# Substitutions in an antibody Fv directed at an Acinetobacter DUF1496 protein

The binder covered a set of strands and an adjoining loop on a DUF1496 domain-containing protein from Acinetobacter, a surface where hydrophobic side chains lay among basic and polar ones. All structures and binding outcomes here were predicted by computation, and none was measured.

Target sequence: MMLGLIIFSPMAHAKNETWLAGTRYKGQLTIPMGNQTLLWKCNGSVCRVSGSFTHTLSLEACQALVKRTGPLRFFKNTQGKIWTYNSKELAECNKTAR

Starting Fv: VH: QVQLVQSGAEVKKPGASVKVSCKAFGYTFTDYLIHWVRQAPGQGLEWVGWIDPGNGDTNYAQKFQGRVTMTRDTSISTAYMELSRLRSDDTAVYYCARLDDELFALDIWGQGTMVTVSS VL: DIQMTQSPSSVSASVGDRVTIACRASESVFVFLNWYQQRPGKAPQLLIYAATNLESGVPSRFSGSGSGTDFTLTINSLQPEDFATYYCQQNFGKYWTFGGGTKLEIK

Predicted starting complex, target first:
Amino acid sequence: MMLGLIIFSPMAHAKNETWLAGTRYKGQLTIPMGNQTLLWKCNGSVCRVSGSFTHTLSLEACQALVKRTGPLRFFKNTQGKIWTYNSKELAECNKTAR
Amino acid sequence: QVQLVQSGAEVKKPGASVKVSCKAFGYTFTDYLIHWVRQAPGQGLEWVGWIDPGNGDTNYAQKFQGRVTMTRDTSISTAYMELSRLRSDDTAVYYCARLDDELFALDIWGQGTMVTVSS
Amino acid sequence: DIQMTQSPSSVSASVGDRVTIACRASESVFVFLNWYQQRPGKAPQLLIYAATNLESGVPSRFSGSGSGTDFTLTINSLQPEDFATYYCQQNFGKYWTFGGGTKLEIK
């Protein structure tokens, strides 16, 4: 023994938010967002990503995602924030879709 | 190994408050939302709300706004639900349950706490 | 709030039977629909998540189907341990809601 174990986490905080997006895309997408990289996992109905996010939704994240997936049917978190087809935010996001 | 253990049964009079505890074991407490669900005798499940143990944020069903308070103590990995101004129709088993973000479902449930409100 | 309507409220069946339980949402919940099993005197247990996916350890005789507003839980070849109450639950909205439950009883 004699060795102290010092374990440094490169993340100051574990994942505490999940975003979910409605799309038919299937696969994994690595999308840069500022100094982070978001790994979206998509199963043909929903894309999901977890990270140290606020309890709000990000228009920038939505726009970056739709450039790869096409338009979303919804964009939401697990804590009650939802953009669906009647939302100005989702409409704005989907304008950047490819 | 992963489990939620709740405090024991409570008997209360109308107008009182009750505080139920839910202690987490075998996982990182602050990584998962804790939901509260109740079930009156012979009745179905009713969602009460959730707490994020990482930051203390809450979301309460409309029916319980103003009467329920959810808190946590991260040093002992314990969530709490307090229901005030109790009525006889608050008699129920109160469950805590963990939300798994990958499943987006309540994957681990506590054993339940019976709260009886009687005159 | 999104209302969840389960039918039937109860069903009597024999070991070996095939049983279906329906759940209808008052508005689209997409695939955000879970199923829970509750045996008498026990806490609920997760059975199916995201409408169609079996939780780990759940026997393959259970299956879920549907999306949008109409969902079905199917149990093939009923076993004695399957006599319980089943709840659907939506988690699309800000406020979560459960169906009223379906009690499955031995005939």

Binder residues are marked HC (heavy chain) or LC (light chain), and unmarked residues belong to the target. Numbering is sequential along each chain. Each candidate was made from the template, meaning the best design at that point.

## HC Asp52Asn, HC Asp101Thr and HC Phe104Asp

In predicted binding, the candidate with HC Asp52Asn, HC Asp101Thr and HC Phe104Asp far outperformed the starting design, and it became the template. HC Asn52 kept a hydrogen bond to Gln79 while removing a negative charge near Glu17. HC Thr101 kept a backbone hydrogen bond to Arg48 but lost the bond to Thr18. HC Phe104 had packed against Leu20 and Thr78, whereas aspartate only grazed Lys76 and Thr78. Relief of charge repulsion may have helped, but this candidate did not separate the three effects.

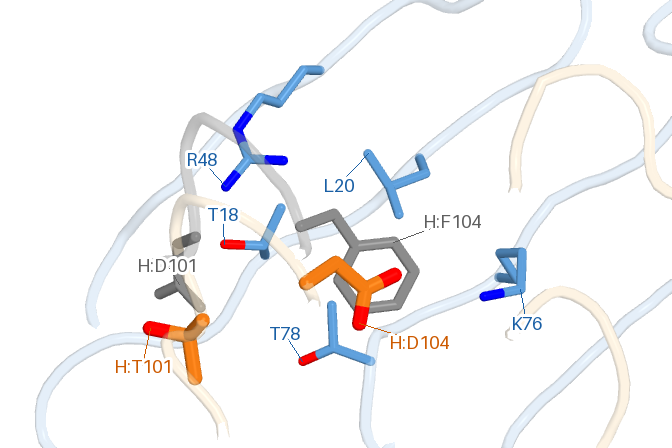
HC Asp101Thr and HC Phe104Asp, with old side chains in gray, new ones in orange, and target Thr18, Leu20, Arg48, Lys76 and Thr78 in blue. Only one of the repeated predictions is pictured each time, with dashes for its possible hydrogen bonds; only those that persist from model to model count as bonds in the text.

## LC Phe30Gly

Under LC Phe30Gly, predicted affinity fell sharply. The CDR-L1 phenylalanine had rested against Arg73 and Phe74, and the candidate could not be placed reliably on the target. Glycine has no side chain, so lost packing was the likely cause.

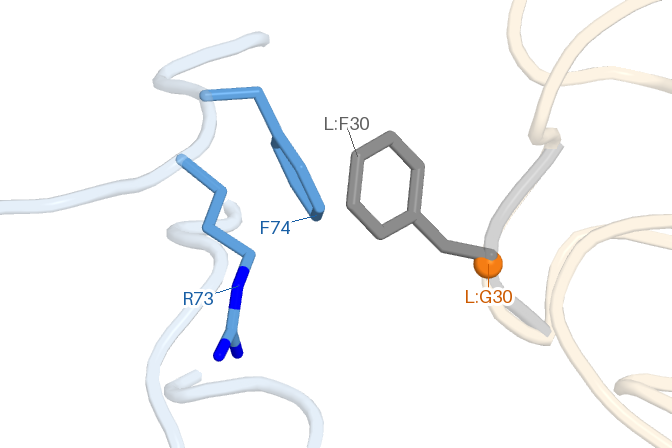
LC Phe30Gly laid onto the template's pose, beside Arg73 and Phe74.

## LC Phe30Leu

Set against the template, the LC Phe30Leu candidate was predicted to bind far more weakly. It also lacked a dependable pose. Hydrophobicity alone therefore seemed insufficient, perhaps because Arg73 and Phe74 both offer flat groups that suit an aromatic ring.

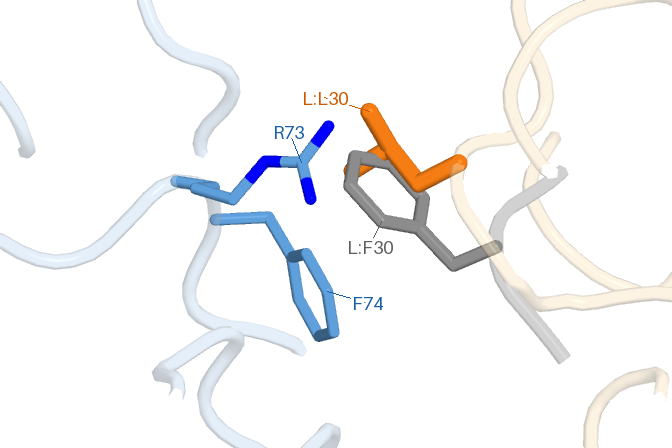
LC Phe30Leu beside Arg73 and Phe74.

## HC Trp50His

Put simply, HC Trp50His made the binder stick more tightly in the model, and it was carried forward. Both rings packed against Gln79 from CDR-H2. The smaller, more polar histidine may have suited the glutamine amide better, although the contact was of the same kind.

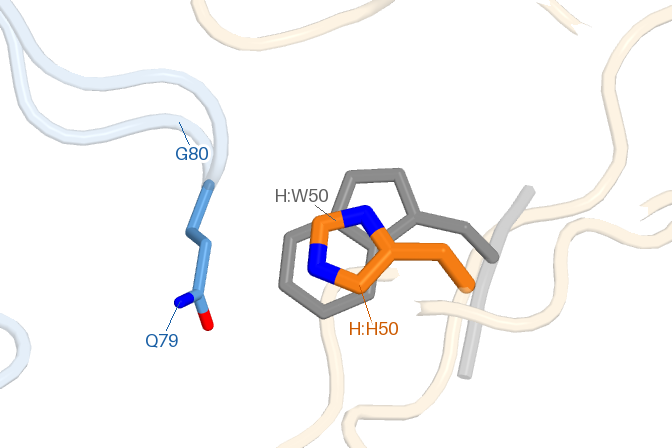
HC Trp50His near Gln79 and Gly80.

## LC Phe32Trp

The next substitution, LC Phe32Trp, greatly worsened predicted binding. The CDR-L1 phenylalanine had contacted Leu20, Val46, Phe74 and Lys76, and tryptophan gave no trustworthy pose. Its larger ring probably did not fit this mostly hydrophobic patch.

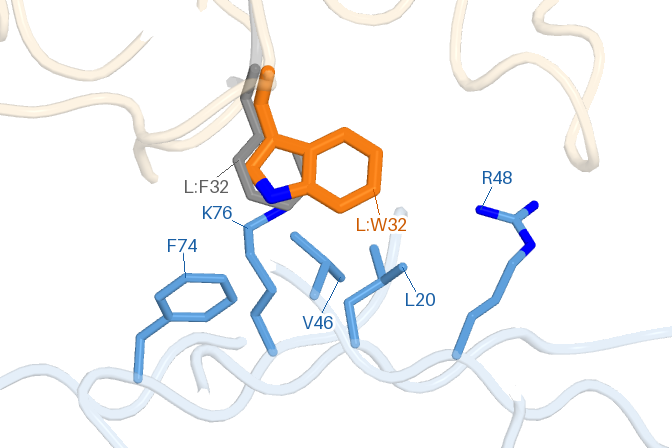
LC Phe32Trp laid onto the template's pose, among Leu20, Val46, Arg48, Phe74 and Lys76.

## HC Asn52Asp

The HC Asn52Asp candidate underperformed the template in predicted binding. This CDR-H2 reversion reduced the hydrogen bond with Gln79 to a marginal contact. Aspartate had made that bond in the starting design, so its charge, earlier seen near Glu17, was a plausible liability. The result supported a contribution from HC Asn52 to the first gain.

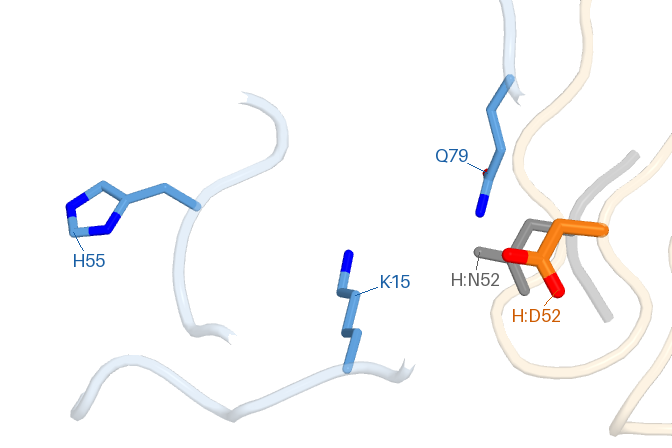
HC Asn52Asp with Lys15, His55 and Gln79.

## HC Asp31Glu

Under HC Asp31Glu, computed affinity held steady, and the template was retained. The CDR-H1 aspartate had brushed His13 and Lys15, while glutamate brushed Asn16. This peripheral site appeared to accept either acid.

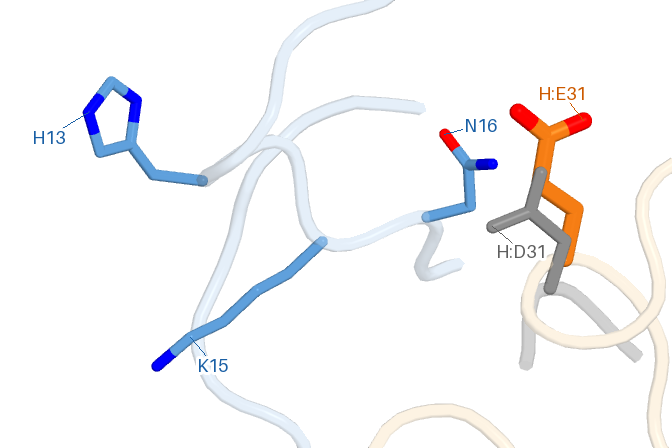
HC Asp31Glu near His13, Lys15 and Asn16.

## HC His50Asp

Compared with the template, the HC His50Asp candidate was expected to bind much more weakly. Histidine had packed against Gln79, whereas aspartate left the pose uncertain. A short, charged side chain presumably could not replace the ring.

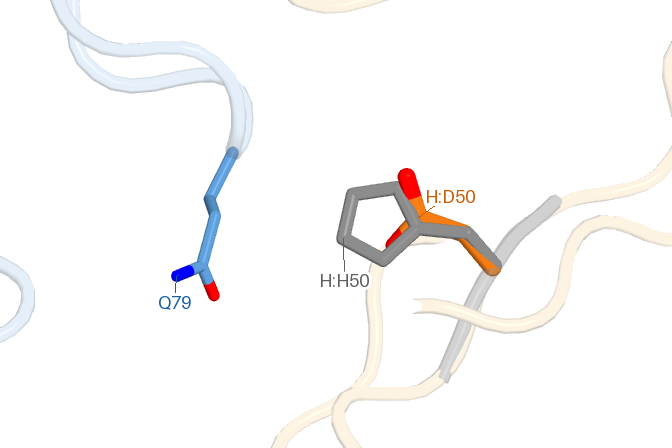
HC His50Asp laid onto the template's pose, beside Gln79.

## HC Asn55Val, HC Glu102Tyr and LC Phe30Leu

Together, HC Asn55Val, HC Glu102Tyr and LC Phe30Leu made the modelled binder hold far less tightly. HC Val55 lost the hydrogen bond to His55, and LC Leu30 reached Phe74 but not Arg73. HC Tyr102 kept the backbone bond to Arg48, packed against that residue and added a backbone bond to Thr18.

Elsewhere, HC Thr101 traded Arg48 for Asn16, Glu17 and Thr18, while packing was lost between HC His50 and Gln79 and between LC Phe32 and Leu20. The new contacts evidently did not compensate. LC Phe30Leu had been harmful alone, so the roles of the other two substitutions remained unresolved.

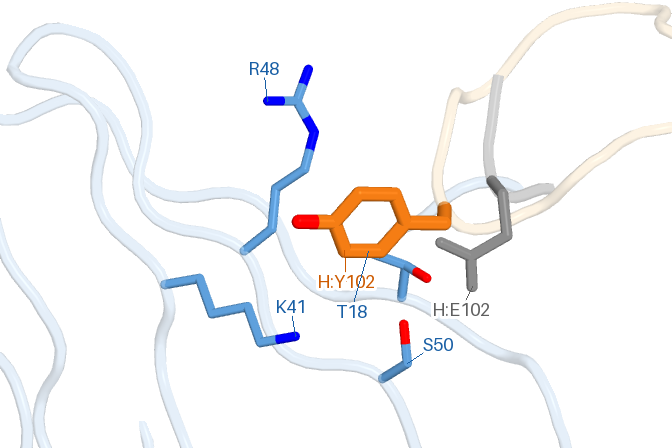
HC Glu102Tyr with Thr18, Lys41, Arg48 and Ser50.

## HC His50Tyr

The substitution HC His50Tyr greatly worsened computed binding. Tyrosine still packed against Gln79 and added a hydrogen bond to its backbone, so the contacts did not explain the loss. Nor did size alone, since the larger tryptophan had trailed histidine by less.

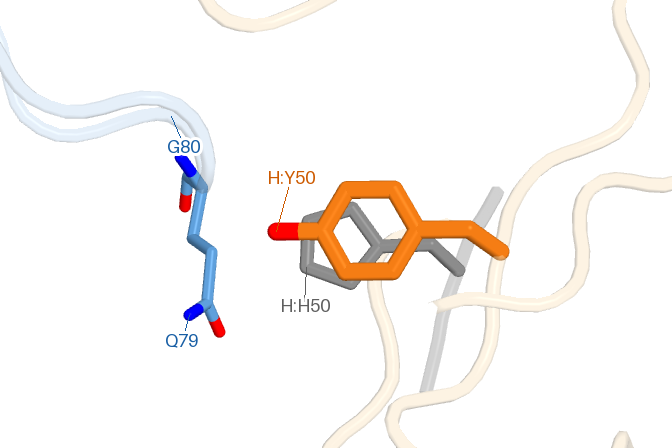
HC His50Tyr near Gln79 and Gly80.

## HC Thr101Asp, HC Leu103Lys and LC Phe32Asn

The candidate with HC Thr101Asp, HC Leu103Lys and LC Phe32Asn fell far short of the template in predicted binding, and no reliable pose emerged. In the template's CDR-H3, HC Thr101 had made a backbone bond to Arg48, which HC Leu103 touched lightly. Placing a small polar residue against Leu20, Val46 and Phe74 in place of LC Phe32 was a plausible cause, but it was not isolated.

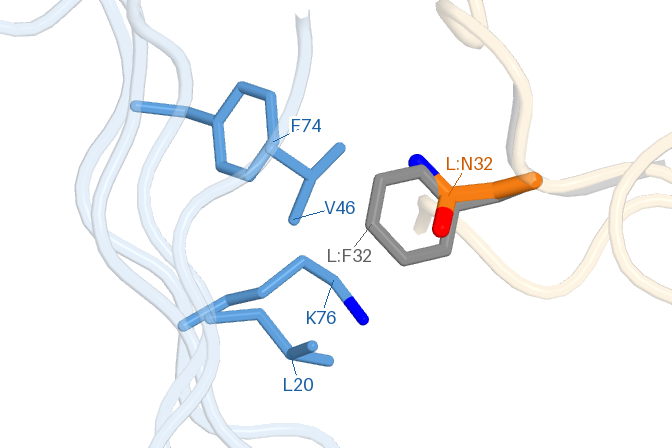
LC Phe32Asn laid onto the template's pose, among Leu20, Val46, Phe74 and Lys76.

## HC Asp31Phe

Under HC Asp31Phe, predicted affinity dropped steeply. Aspartate had only skimmed His13 and Lys15, yet phenylalanine left the complex poorly defined. Given that glutamate was tolerated, this edge may favor an acidic or polar group over a bulky hydrophobic one.

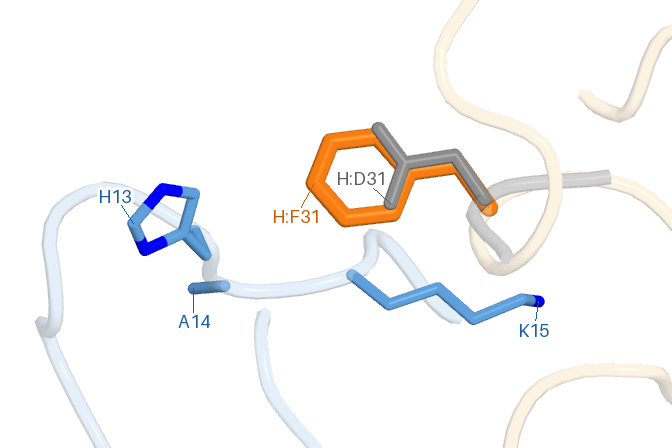
HC Asp31Phe laid onto the template's pose, near His13, Ala14 and Lys15.

## LC Lys94Glu

Relative to the template, the LC Lys94Glu candidate was predicted to bind far more weakly. The CDR-L3 lysine had grazed Gly80, and glutamate grazed Gly80 and Ile82. However, the pose shifted and HC Thr101 lost its backbone bond to Arg48, suggesting that the charge reversal acted beyond its immediate neighbors.

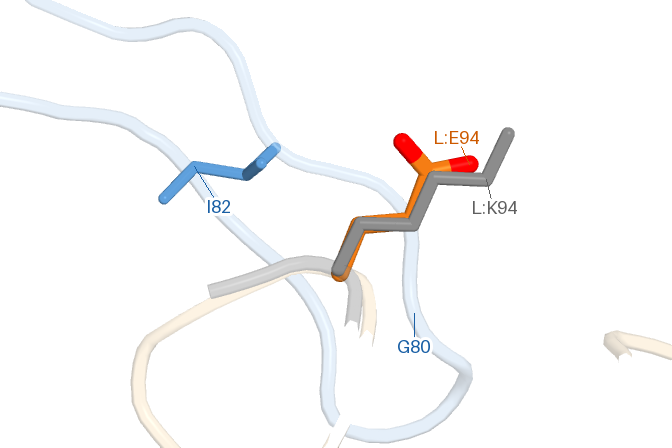
LC Lys94Glu beside Gly80 and Ile82.

## HC Thr30Gln, LC Phe30Ile and LC Phe92Arg

In short, HC Thr30Gln, LC Phe30Ile and LC Phe92Arg made the binder stick much less tightly in the model. HC Gln30 exchanged a faint contact with Lys15 for one with Asn16, and LC Ile30 packed only against Phe74. LC Phe92 had lain across Phe74, Lys76, Ile82 and Thr84, whereas arginine scarcely reached the last three.

The pose shifted, adding hydrogen bonds to Thr18 and Ser50 and a salt bridge from HC Asp104 to Lys76. HC His50, HC Thr101 and LC Phe32 lost their respective contacts with Gln79, Arg48 and Leu20. Lost packing may have outweighed the polar gains, although no single substitution could be blamed.

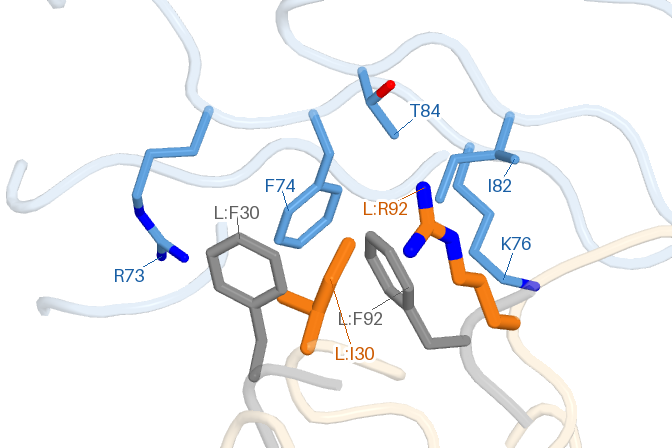
LC Phe92Arg and LC Phe30Ile with Arg73, Phe74, Lys76, Ile82 and Thr84.

## LC Phe92Asn

Taken alone, LC Phe92Asn severely worsened predicted binding, and the candidate had no well-defined pose. A small amide probably could not cover the surface from Phe74 and Lys76 to Ile82 and Thr84 as the CDR-L3 ring had.

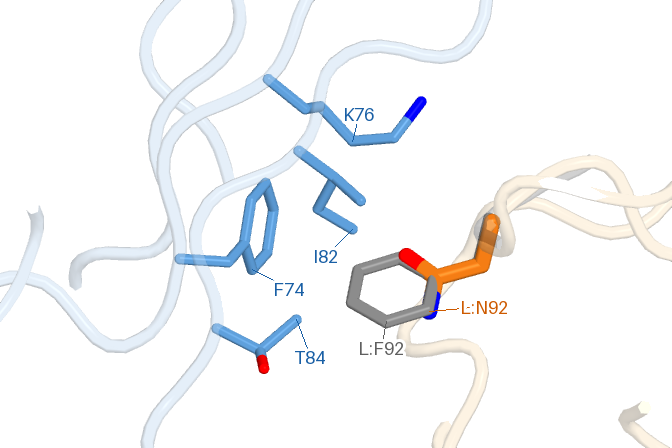
LC Phe92Asn laid onto the template's pose, with Phe74, Lys76, Ile82 and Thr84.

## LC Glu27Asp

The LC Glu27Asp candidate outperformed the template in predicted binding and replaced it. The substitution shortened a CDR-L1 side chain while keeping its charge. Neither residue touched the target consistently, so the contacts did not explain the gain.

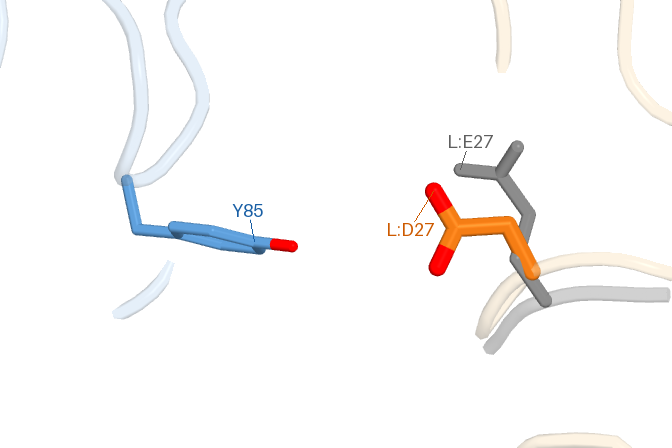
LC Glu27Asp shown with Tyr85.

## HC Asp31Ser, LC Phe32Met and LC Lys94Leu

Under HC Asp31Ser, LC Phe32Met and LC Lys94Leu, expected affinity fell sharply. HC Ser31 brushed Ala14 and Asn16 instead of Lys15, and LC Leu94 packed against Gly80, which lysine had only grazed. LC Met32 retained Leu20, Val46 and Phe74 but not Lys76. That lysine gained a salt bridge to HC Asp104 and lost its packing with LC Phe92, while HC Thr101 lost its bond to Arg48. Disturbed packing around Lys76 may have mattered, but the substitutions were not tested separately.

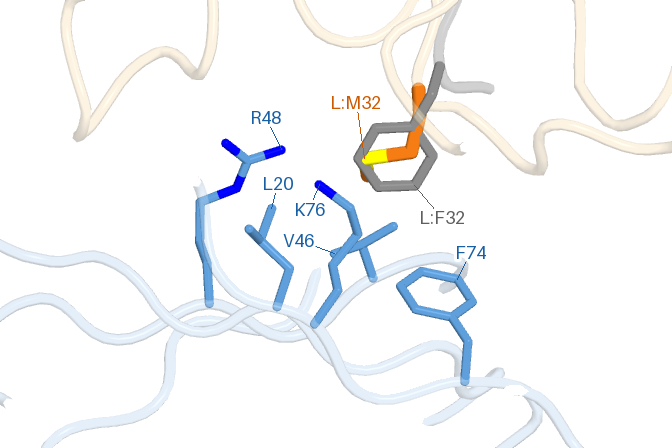
LC Phe32Met among Leu20, Val46, Arg48, Phe74 and Lys76.

## The final design and the target's preferences

The best design carried HC Trp50His, HC Asp52Asn, HC Asp101Thr, HC Phe104Asp and LC Glu27Asp. It was predicted to bind far better than the starting design, and its interface was modelled with confidence.

Final Fv: VH: QVQLVQSGAEVKKPGASVKVSCKAFGYTFTDYLIHWVRQAPGQGLEWVGHINPGNGDTNYAQKFQGRVTMTRDTSISTAYMELSRLRSDDTAVYYCARLDTELDALDIWGQGTMVTVSS VL: DIQMTQSPSSVSASVGDRVTIACRASDSVFVFLNWYQQRPGKAPQLLIYAATNLESGVPSRFSGSGSGTDFTLTINSLQPEDFATYYCQQNFGKYWTFGGGTKLEIK

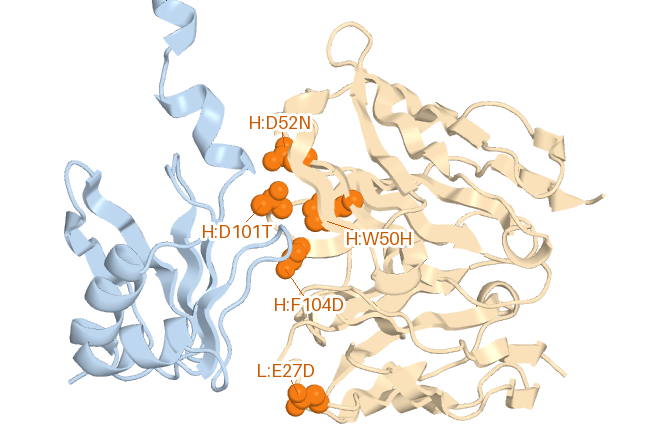
The final complex, with the target in pale blue, the binder in pale orange and side chains that differ from the start as orange spheres.

The predictions favored three phenylalanines around the target's Phe74. LC Phe30 also covered Arg73, LC Phe32 covered Leu20, Val46 and Lys76, and LC Phe92 covered Lys76, Ile82 and Thr84. At Gln79, they favored histidine at HC position 50 and a neutral hydrogen-bonding amide at HC position 52, with HC Leu33 packing alongside. Polar contacts completed the interface: Arg48 made a backbone bond with HC Thr101 and a salt bridge with HC Glu102, and Lys76 made a backbone bond with LC Asn91. Aspartate was preferred to glutamate at LC position 27, for no evident reason.

The predictions disfavored every candidate that replaced one of the three phenylalanines, whether with a smaller, larger, aliphatic or polar residue. They also disfavored aspartate at HC positions 50 and 52, tyrosine at HC position 50, phenylalanine at HC position 31 and glutamate at LC position 94. Added hydrogen bonds and salt bridges did not rescue predicted binding in candidates that had lost this aromatic packing.